User: The target is a bacterial adenine-specific DNA methyltransferase, possibly one domain of it: MAKSLSPLRYPGGKSKIYEKVRNLIVANGYEGRTYVEPFAGGFGIGISLLCEGVVKAAILNDYDSHIYHFWYSVLNDTDNLLRLISDTPITIEERERQKLNYRDTDADTLSDGFATLFLNRVNFSGVIKGGPIGGLAQTGTYKVDCRFNKADISSKIETIAKLKSKIKLYNKDAGYLIKMNLMKMKARMFLNIDPPYVIKGSQLYTNFFTEGDHLNLQRVIVKHLDAEFPWIITYDDCLLVRDLYRRFHMEEYGITHNVGGSLQGKEIVITNLPIDRFKW

The starting design is a minibinder of 64 residues: MTRKEVEKGIEGFTRDFKIYAVEYAIEEFEDDLEYDKKLSEHMKKAIRALIKTLKKILKELEAQ

Structure prediction before any mutation:
């Protein structure tokens, strides 16, 4: 299984990460728990865990209201979302209209959710503020529609919509979700926490995470979450993260590109599991 | 896709985010070569050329 089951092109959709998370859940006897992603994004791992019956339920949270509106539409306005996918031409002209819909703070949930999907699928590397695949002139071999396979995307959405009763959707700050929602639930949980990359510049994401935001998240996890539920955190390897979580077990793991024979890992995983129960 | 089209796709980003976007694009095209059974040999050649261009851009960004 090489391809993500998510309709969104999103960082962290690698099949090896899914296998690592599934194996960790199974090895520790966490089958049937509620699986929680406080920074869900594309939600590819959560969808796969539900489809394989590894977990009983999932909590999908994202602070980005555009991502939330997309998932809300998948679960609660499925047929209209599918109709939009079927009927909308995938063109540069339509991309300009969808950019306006995305920026329109008065757009309804479906319009914003579809605009989010549209831009994710037609933009370079799925970056909402990026340029279109193939450039504005569309003179290259790779056109704006090359990542927008309507039948494939529609099939993924239909599959996910069937899981609606097992998915609880939130649009909250992750720290708030942990303190005010998760700590009040009776469900046993396993948390996969994948915060935004540390990226400078406001142009890249709607909800940019500062160093202070990473520190505040760490404080919430240690104070409220750590004593209650097993968790993992994945980050790009950097000194800030290593310092924030130095008291926990952490391991480097690689996304390896074999370019000129050089192989390097650039990711870390951090956990509150005992070392003898953590195999990554 | 040309070098100019890639540069337009990442225009205005920080250096670190340009690196991220180019790495992600390389990964997507490498996955296409590995898993997409419907690719013609003509398309595979075009994708390999694009990956080579993307890797050149990546090295230039990393050198900054």
């Amino acid at each position: 299984m090489a391809k993500s089951l998510s309709p969104l092109r999103y960082p962290g959709g690698k099949s090896k990460i899914y296998e690592k998370v599934r194996n960790l859940i199974v090895a520790n006897g966490y089958e049937g728990r509620t699986y929680v992603e406080p920074f869900a994004g594309g939600f590819g791992i959560g969808i796969s865990l539900l489809c394989e019956g590894v977990v009983k339920a999932a909590i999908l949270n994202d602070y980005d209201s555009h991502i939330y509106h997309f998932w809300y539409s998948v679960l609660n306005d499925t047929d209209n979302l599918l109709r939009l996918i079927s009927d909308t031409p995938i063109t540069i002209e339509e991309r300009e209209r969808q950019k306006l819909n995305y920026r329109d703070t008065d757009a309804d949930t479906l319009s914003d959710g579809f605009a989010t999907l549209f831009l994710n699928r037609v933009n370079f590397s799925g970056v909402i503020k990026g340029g279109p695949i193939g450039g504005l002139a569309q003179t290259g071999t790779y056109k704006v529609d090359c990542r927008f396979n309507k039948a494939d995307i529609s099939s993924k959405i239909e599959t996910i919509a069937k899981l609606k009763s097992k998915i609880k959707l939130y649009n909250k700050d992750a720290g708030y979700l942990i303190k005010m929602n998760l700590m009040k639930m009776k469900a046993r949980m396993f948390l996969n926490i994948d915060p935004p990359y540390v990226i400078k510049g406001s142009q890249l994401y709607t909800n940019f995470f500062t160093e202070g935001d990473h520190l505040n998240l760490q404080r919430v996890i240690v104070k409220h979450l750590d004593a209650e539920f097993p968790w993992i955190i994945t980050y790009d390897d950097c000194l800030l993260v290593r310092d924030l979580y130095r008291r926990f077990h952490m391991e480097e793991y690689g996304i390896t590109h074999n370019v000129g024979g050089s192989l390097q890992g650039k990711e870390i995983v951090i956990t509150n599991l005992p070392i003898d129960r953590f195999k990554w | 896709m040309t070098r100019k089209e890639v540069e337009k796709g990442i225009e205005g980003f920080t250096r670190d985010f340009k690196i991220y976007a180019v790495e992600y694009a390389i990964e997507e095209f490498e996955d296409d070569l590995e898993y997409d059974k419907k690719l013609s040999e003509h398309m595979k050649k075009a994708i390999r050329a694009l990956i080579k261009t993307l890797k050149k851009i990546l090295k230039e960004l990393e050198a900054q």

How does it sit on the target?

Expert: Its three helices lie against a site made mostly of loops. On the first helix, Val6 and Ile10 meet target Phe124. On the second, Tyr24 rests against target Arg9 and Ser125, while acidic side chains pair with target Arg9, Lys14 and Arg147. The third brings Ile47 against target Tyr142. All structures and binding effects described here are computed, not measured.

User: What happens with E28Q in the binder?

Expert: E28Q brings a large predicted loss. Glu28, on the second helix, forms salt bridges with target Arg9 and Arg147. Glutamine is similar in size but neutral, which suggests that the charge is what matters between these arginines. The variant cannot be placed reliably on the target, so there are no new contacts to compare, and Glu28 stays.

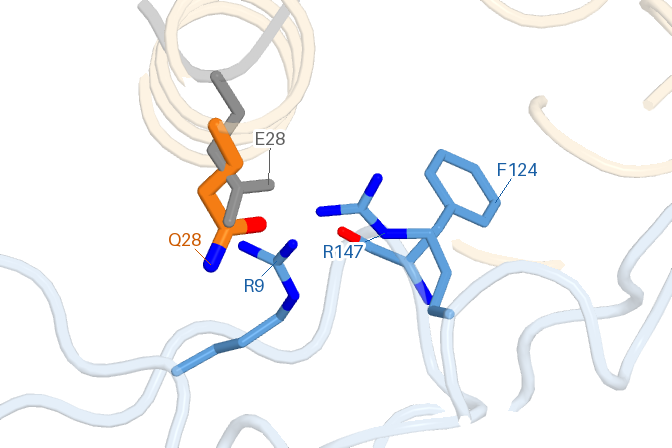
E28Q is shown with target Arg9, Phe124 and Arg147, the old side chain in gray, the new one in orange and the target's residues in blue. Throughout, dashed lines are the polar contacts of just the one model drawn; the text counts only contacts that most of the models share.

User: And Y20M, on the same helix?

Expert: Predicted affinity is about the same with Y20M. The tyrosine lies against target Pro11 and Tyr197, whereas methionine meets target Leu204, and binder Ala21 loses its contact with target Phe124. One hydrophobic contact may roughly make up for the others. The working design, meaning the best so far, is still the start.

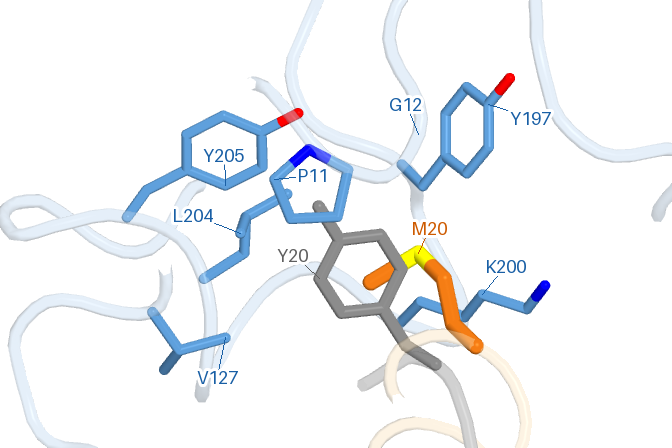
Y20M is shown among target Pro11, Tyr197, Leu204 and nearby residues.

User: What does Y24D do?

Expert: With Y24D, predicted affinity decreases sharply. The ring of Tyr24 packs against target Arg9 and Ser125, and with aspartate no dependable binding arrangement emerges. An acid near an arginine might look attractive, but this short side chain probably cannot replace the ring's broad surface. Tyr24 is kept.

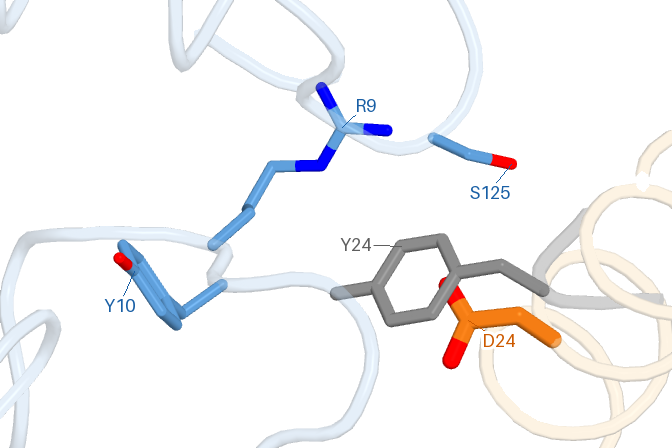
Y24D is shown beside target Arg9, Tyr10 and Ser125.

User: How about K8E, on the first helix?

Expert: K8E gives a large predicted gain. Lys8 only grazes target Gly131, while Glu8 lies against target Gly135 and hydrogen-bonds to the backbone of Leu136. A carboxylate is a good acceptor for a backbone NH, so it plausibly anchors the helix to this loop. Binder Met1 also gains contact with target Gly134, and binder Tyr20 with target Leu204. The working design now carries K8E.

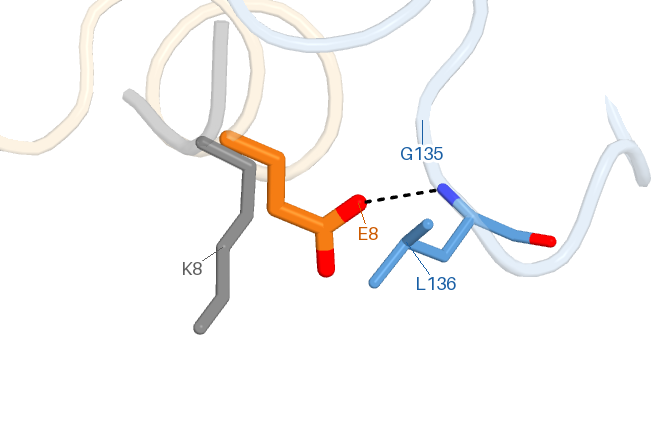
K8E is shown next to target Gly135 and Leu136.

User: What if F13Y is added to that?

Expert: The result of F13Y is a large predicted loss. Phe13, in the loop after the first helix, nestles among target Val127, Lys129, Gly130 and Gln203. Tyrosine adds a hydrogen bond to the backbone of Gly130 but leaves Gln203. Binder Thr14 also loses a hydrogen bond to that glutamine, and Glu8 its packing against target Gly135. Accommodating the hydroxyl seems to cost more than the new bond returns, so Phe13 remains.

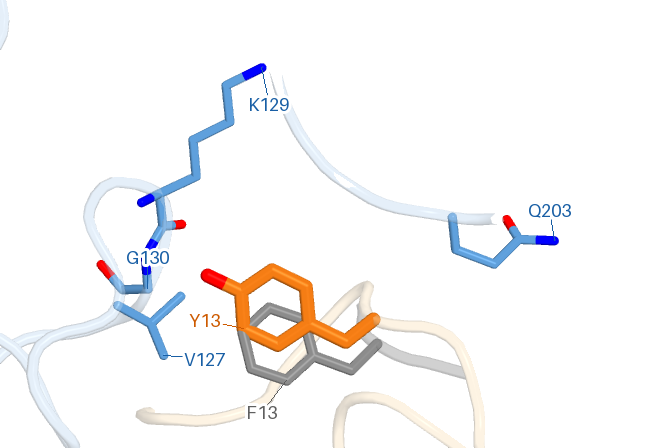
F13Y is shown with target Val127, Lys129, Gly130 and Gln203.

User: And M43I, on the third helix?

Expert: M43I leaves predicted affinity essentially unchanged. Both side chains merely brush target Tyr142, so the interface has little to gain or lose. The working design keeps Met43.

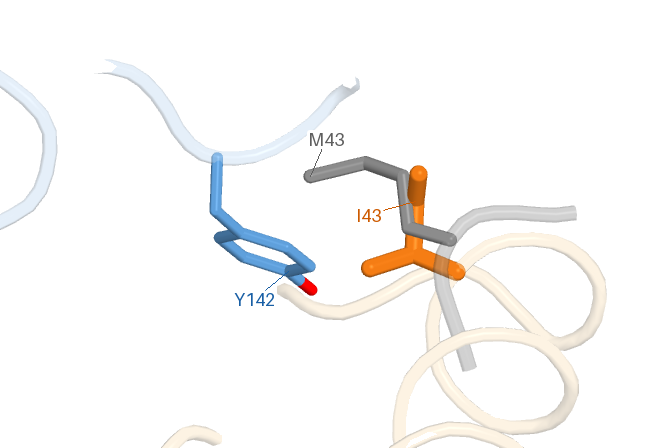
M43I is shown near target Tyr142.

User: How does the G9N variant fare?

Expert: Predicted affinity decreases greatly with G9N. Gly9, in the first helix, makes a backbone-to-backbone hydrogen bond with target Gly131. Asparagine keeps it, packs against target Phe124 and Gly131, and bonds to the backbones of Gly131 and Pro132. Some contacts appear elsewhere too, but binder Glu8 loses its hold on target Gly135 and Leu136, and Thr14 a backbone hydrogen bond to target Gln203. The larger residue may displace interactions worth more than those it adds. Gly9 stays.

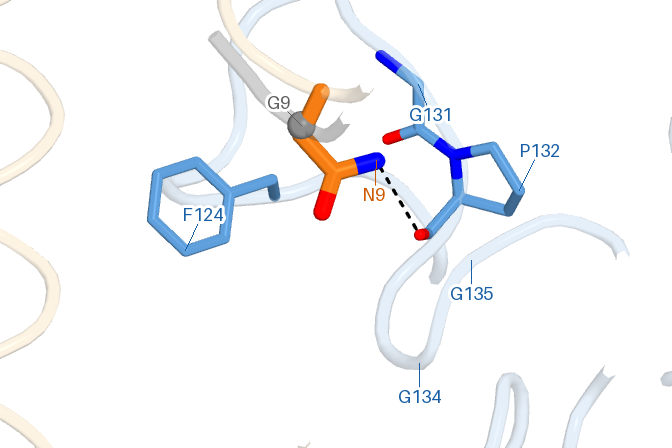
G9N is shown with target Phe124, Gly131, Pro132, Gly134 and Gly135.

User: What about E5L, a turn earlier?

Expert: E5L causes a large predicted loss. Glu5 lies along target Gly134 and Gly135 and hydrogen-bonds to the backbone of Gly140. Leucine retains only the Gly134 contact, and binder Met1 and Glu8 lose packing on the same loop, although Phe29 gains contact with target Arg147. This stretch of backbone appears to prefer a polar partner, and the change is dropped.

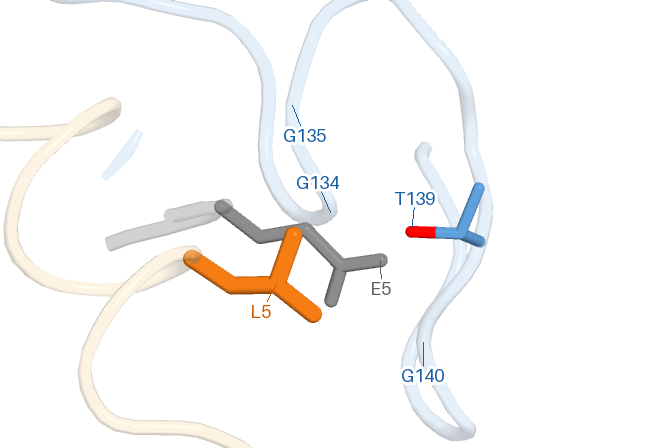
E5L is shown beside target Gly134, Gly135, Thr139 and Gly140.

User: What does I47A do?

Expert: Predicted affinity increases with I47A. Alanine still touches target Tyr142, as isoleucine does, and binder Met43 now packs against target Thr141 and Tyr142, with a backbone hydrogen bond to the latter. Binder Leu50 comes away from that tyrosine, and Glu8 from target Gly135. The smaller side chain probably lets the third helix settle better against the loop. I47A joins K8E in the working design.

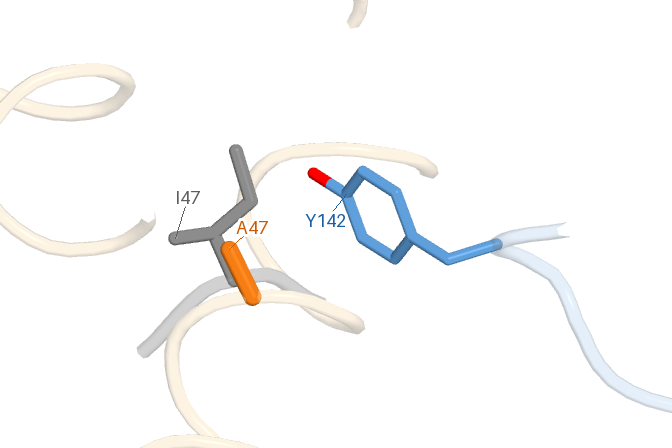
I47A is shown against target Tyr142.

User: Back at position 9, what about G9A?

Expert: G9A makes no appreciable difference to predicted affinity. Alanine preserves the backbone bond to target Gly131 and adds packing there and on Phe124. Among other shifts in both directions, binder Glu8 loses its bond to target Leu136. A methyl group seems tolerable where asparagine is not, but the working design retains glycine.

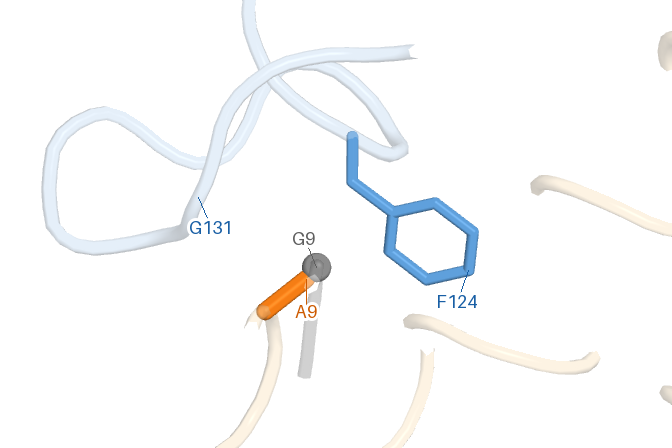
G9A is shown with target Phe124 and Gly131.

User: And Y24F?

Expert: Predicted affinity holds about level with Y24F. Either ring packs against target Arg9, Tyr10, Pro11 and Ser125. Taken with the aspartate variant, this suggests that the aromatic ring matters and the hydroxyl is dispensable. Tyr24 stays in place.

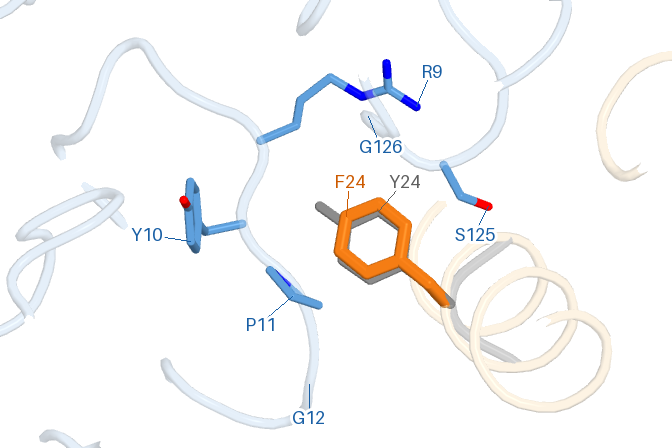
Y24F is shown among target Arg9, Tyr10, Pro11, Ser125 and their neighbours.

User: What happens with A47Q?

Expert: A47Q produces a predicted loss. Glutamine still contacts target Tyr142 and makes a backbone hydrogen bond to it, and the contacts of binder Glu8 and Leu50 lost with I47A return. However, binder Met43 loses its bond to Tyr142, and Ala46 its packing on target Thr141 and Tyr142. Since isoleucine and glutamine both trail alanine, size is the likely reason. Ala47 is kept.

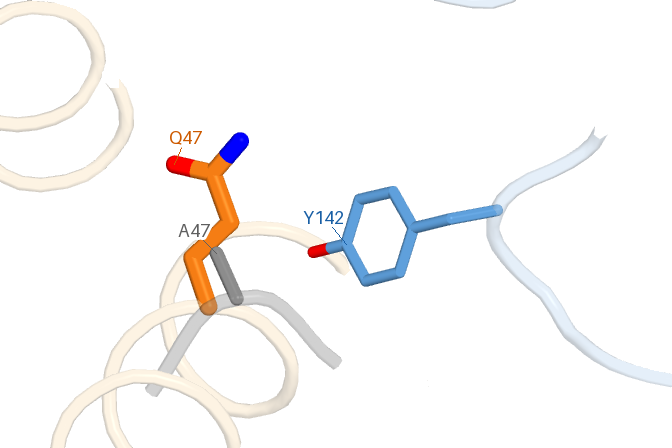
A47Q is shown beside target Tyr142.

User: How about L50S, a turn further along?

Expert: L50S yields a predicted gain. Leu50 has no consistent target contact in the working design, and serine only skims target Tyr142. Elsewhere, binder Met1 gains contact with that tyrosine, Glu8 with target Gly135, and Glu27 forms a salt bridge with target Lys14, while binder Glu5, Tyr24 and Met43 each give something up. These contacts do not clearly explain the result. L50S is carried forward.

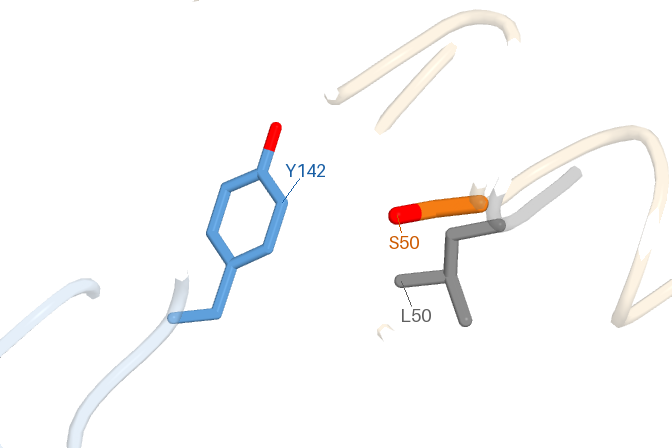
L50S is shown near target Tyr142.

User: And M43L?

Expert: M43L is roughly neutral for predicted affinity. Met43 packs against target Thr141 and Tyr142, whereas the leucine variant has a backbone hydrogen bond to Tyr142 instead. The exchange appears even, and Met43 remains.

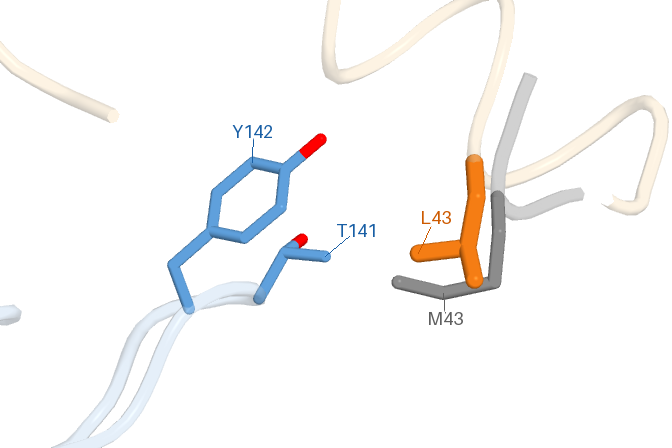
M43L is shown with target Thr141 and Tyr142.

User: Which design is best overall?

Expert: The one carrying K8E, I47A and L50S, which shows a large predicted gain over the start and a confidently modelled interface: MTRKEVEEGIEGFTRDFKIYAVEYAIEEFEDDLEYDKKLSEHMKKAARASIKTLKKILKELEAQ

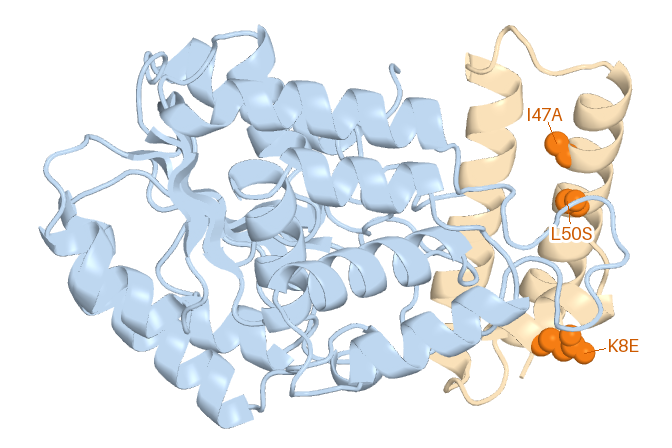
The whole final complex is shown with the target in pale blue, the binder in pale orange and the side chains from K8E, I47A and L50S as orange spheres.

User: So what does this target want from a binder?

Expert: The predictions favor glutamate at binder position 28, facing target Arg9 and Arg147, and at positions 5 and 8, along the target loop from Gly134 to Gly140. They favor phenylalanine at 13 and an aromatic ring, tyrosine or phenylalanine, at 24. Small residues do best near the target's loops: glycine or alanine at 9, and alanine at 47 and serine at 50 beside target Tyr142. Binder Val6, Ile10, Ala21 and Ala25 cover target Phe124, though no variant tests them, and positions 20 and 43 tolerate the hydrophobic replacements tried.

The predictions argue against removing the charge at 28, replacing the ring at 24 with aspartate, putting leucine at 5, adding a hydroxyl at 13, or placing residues as large as asparagine at 9 or glutamine at 47. An extra hydrogen bond seems to be of little help if it unsettles neighbouring contacts.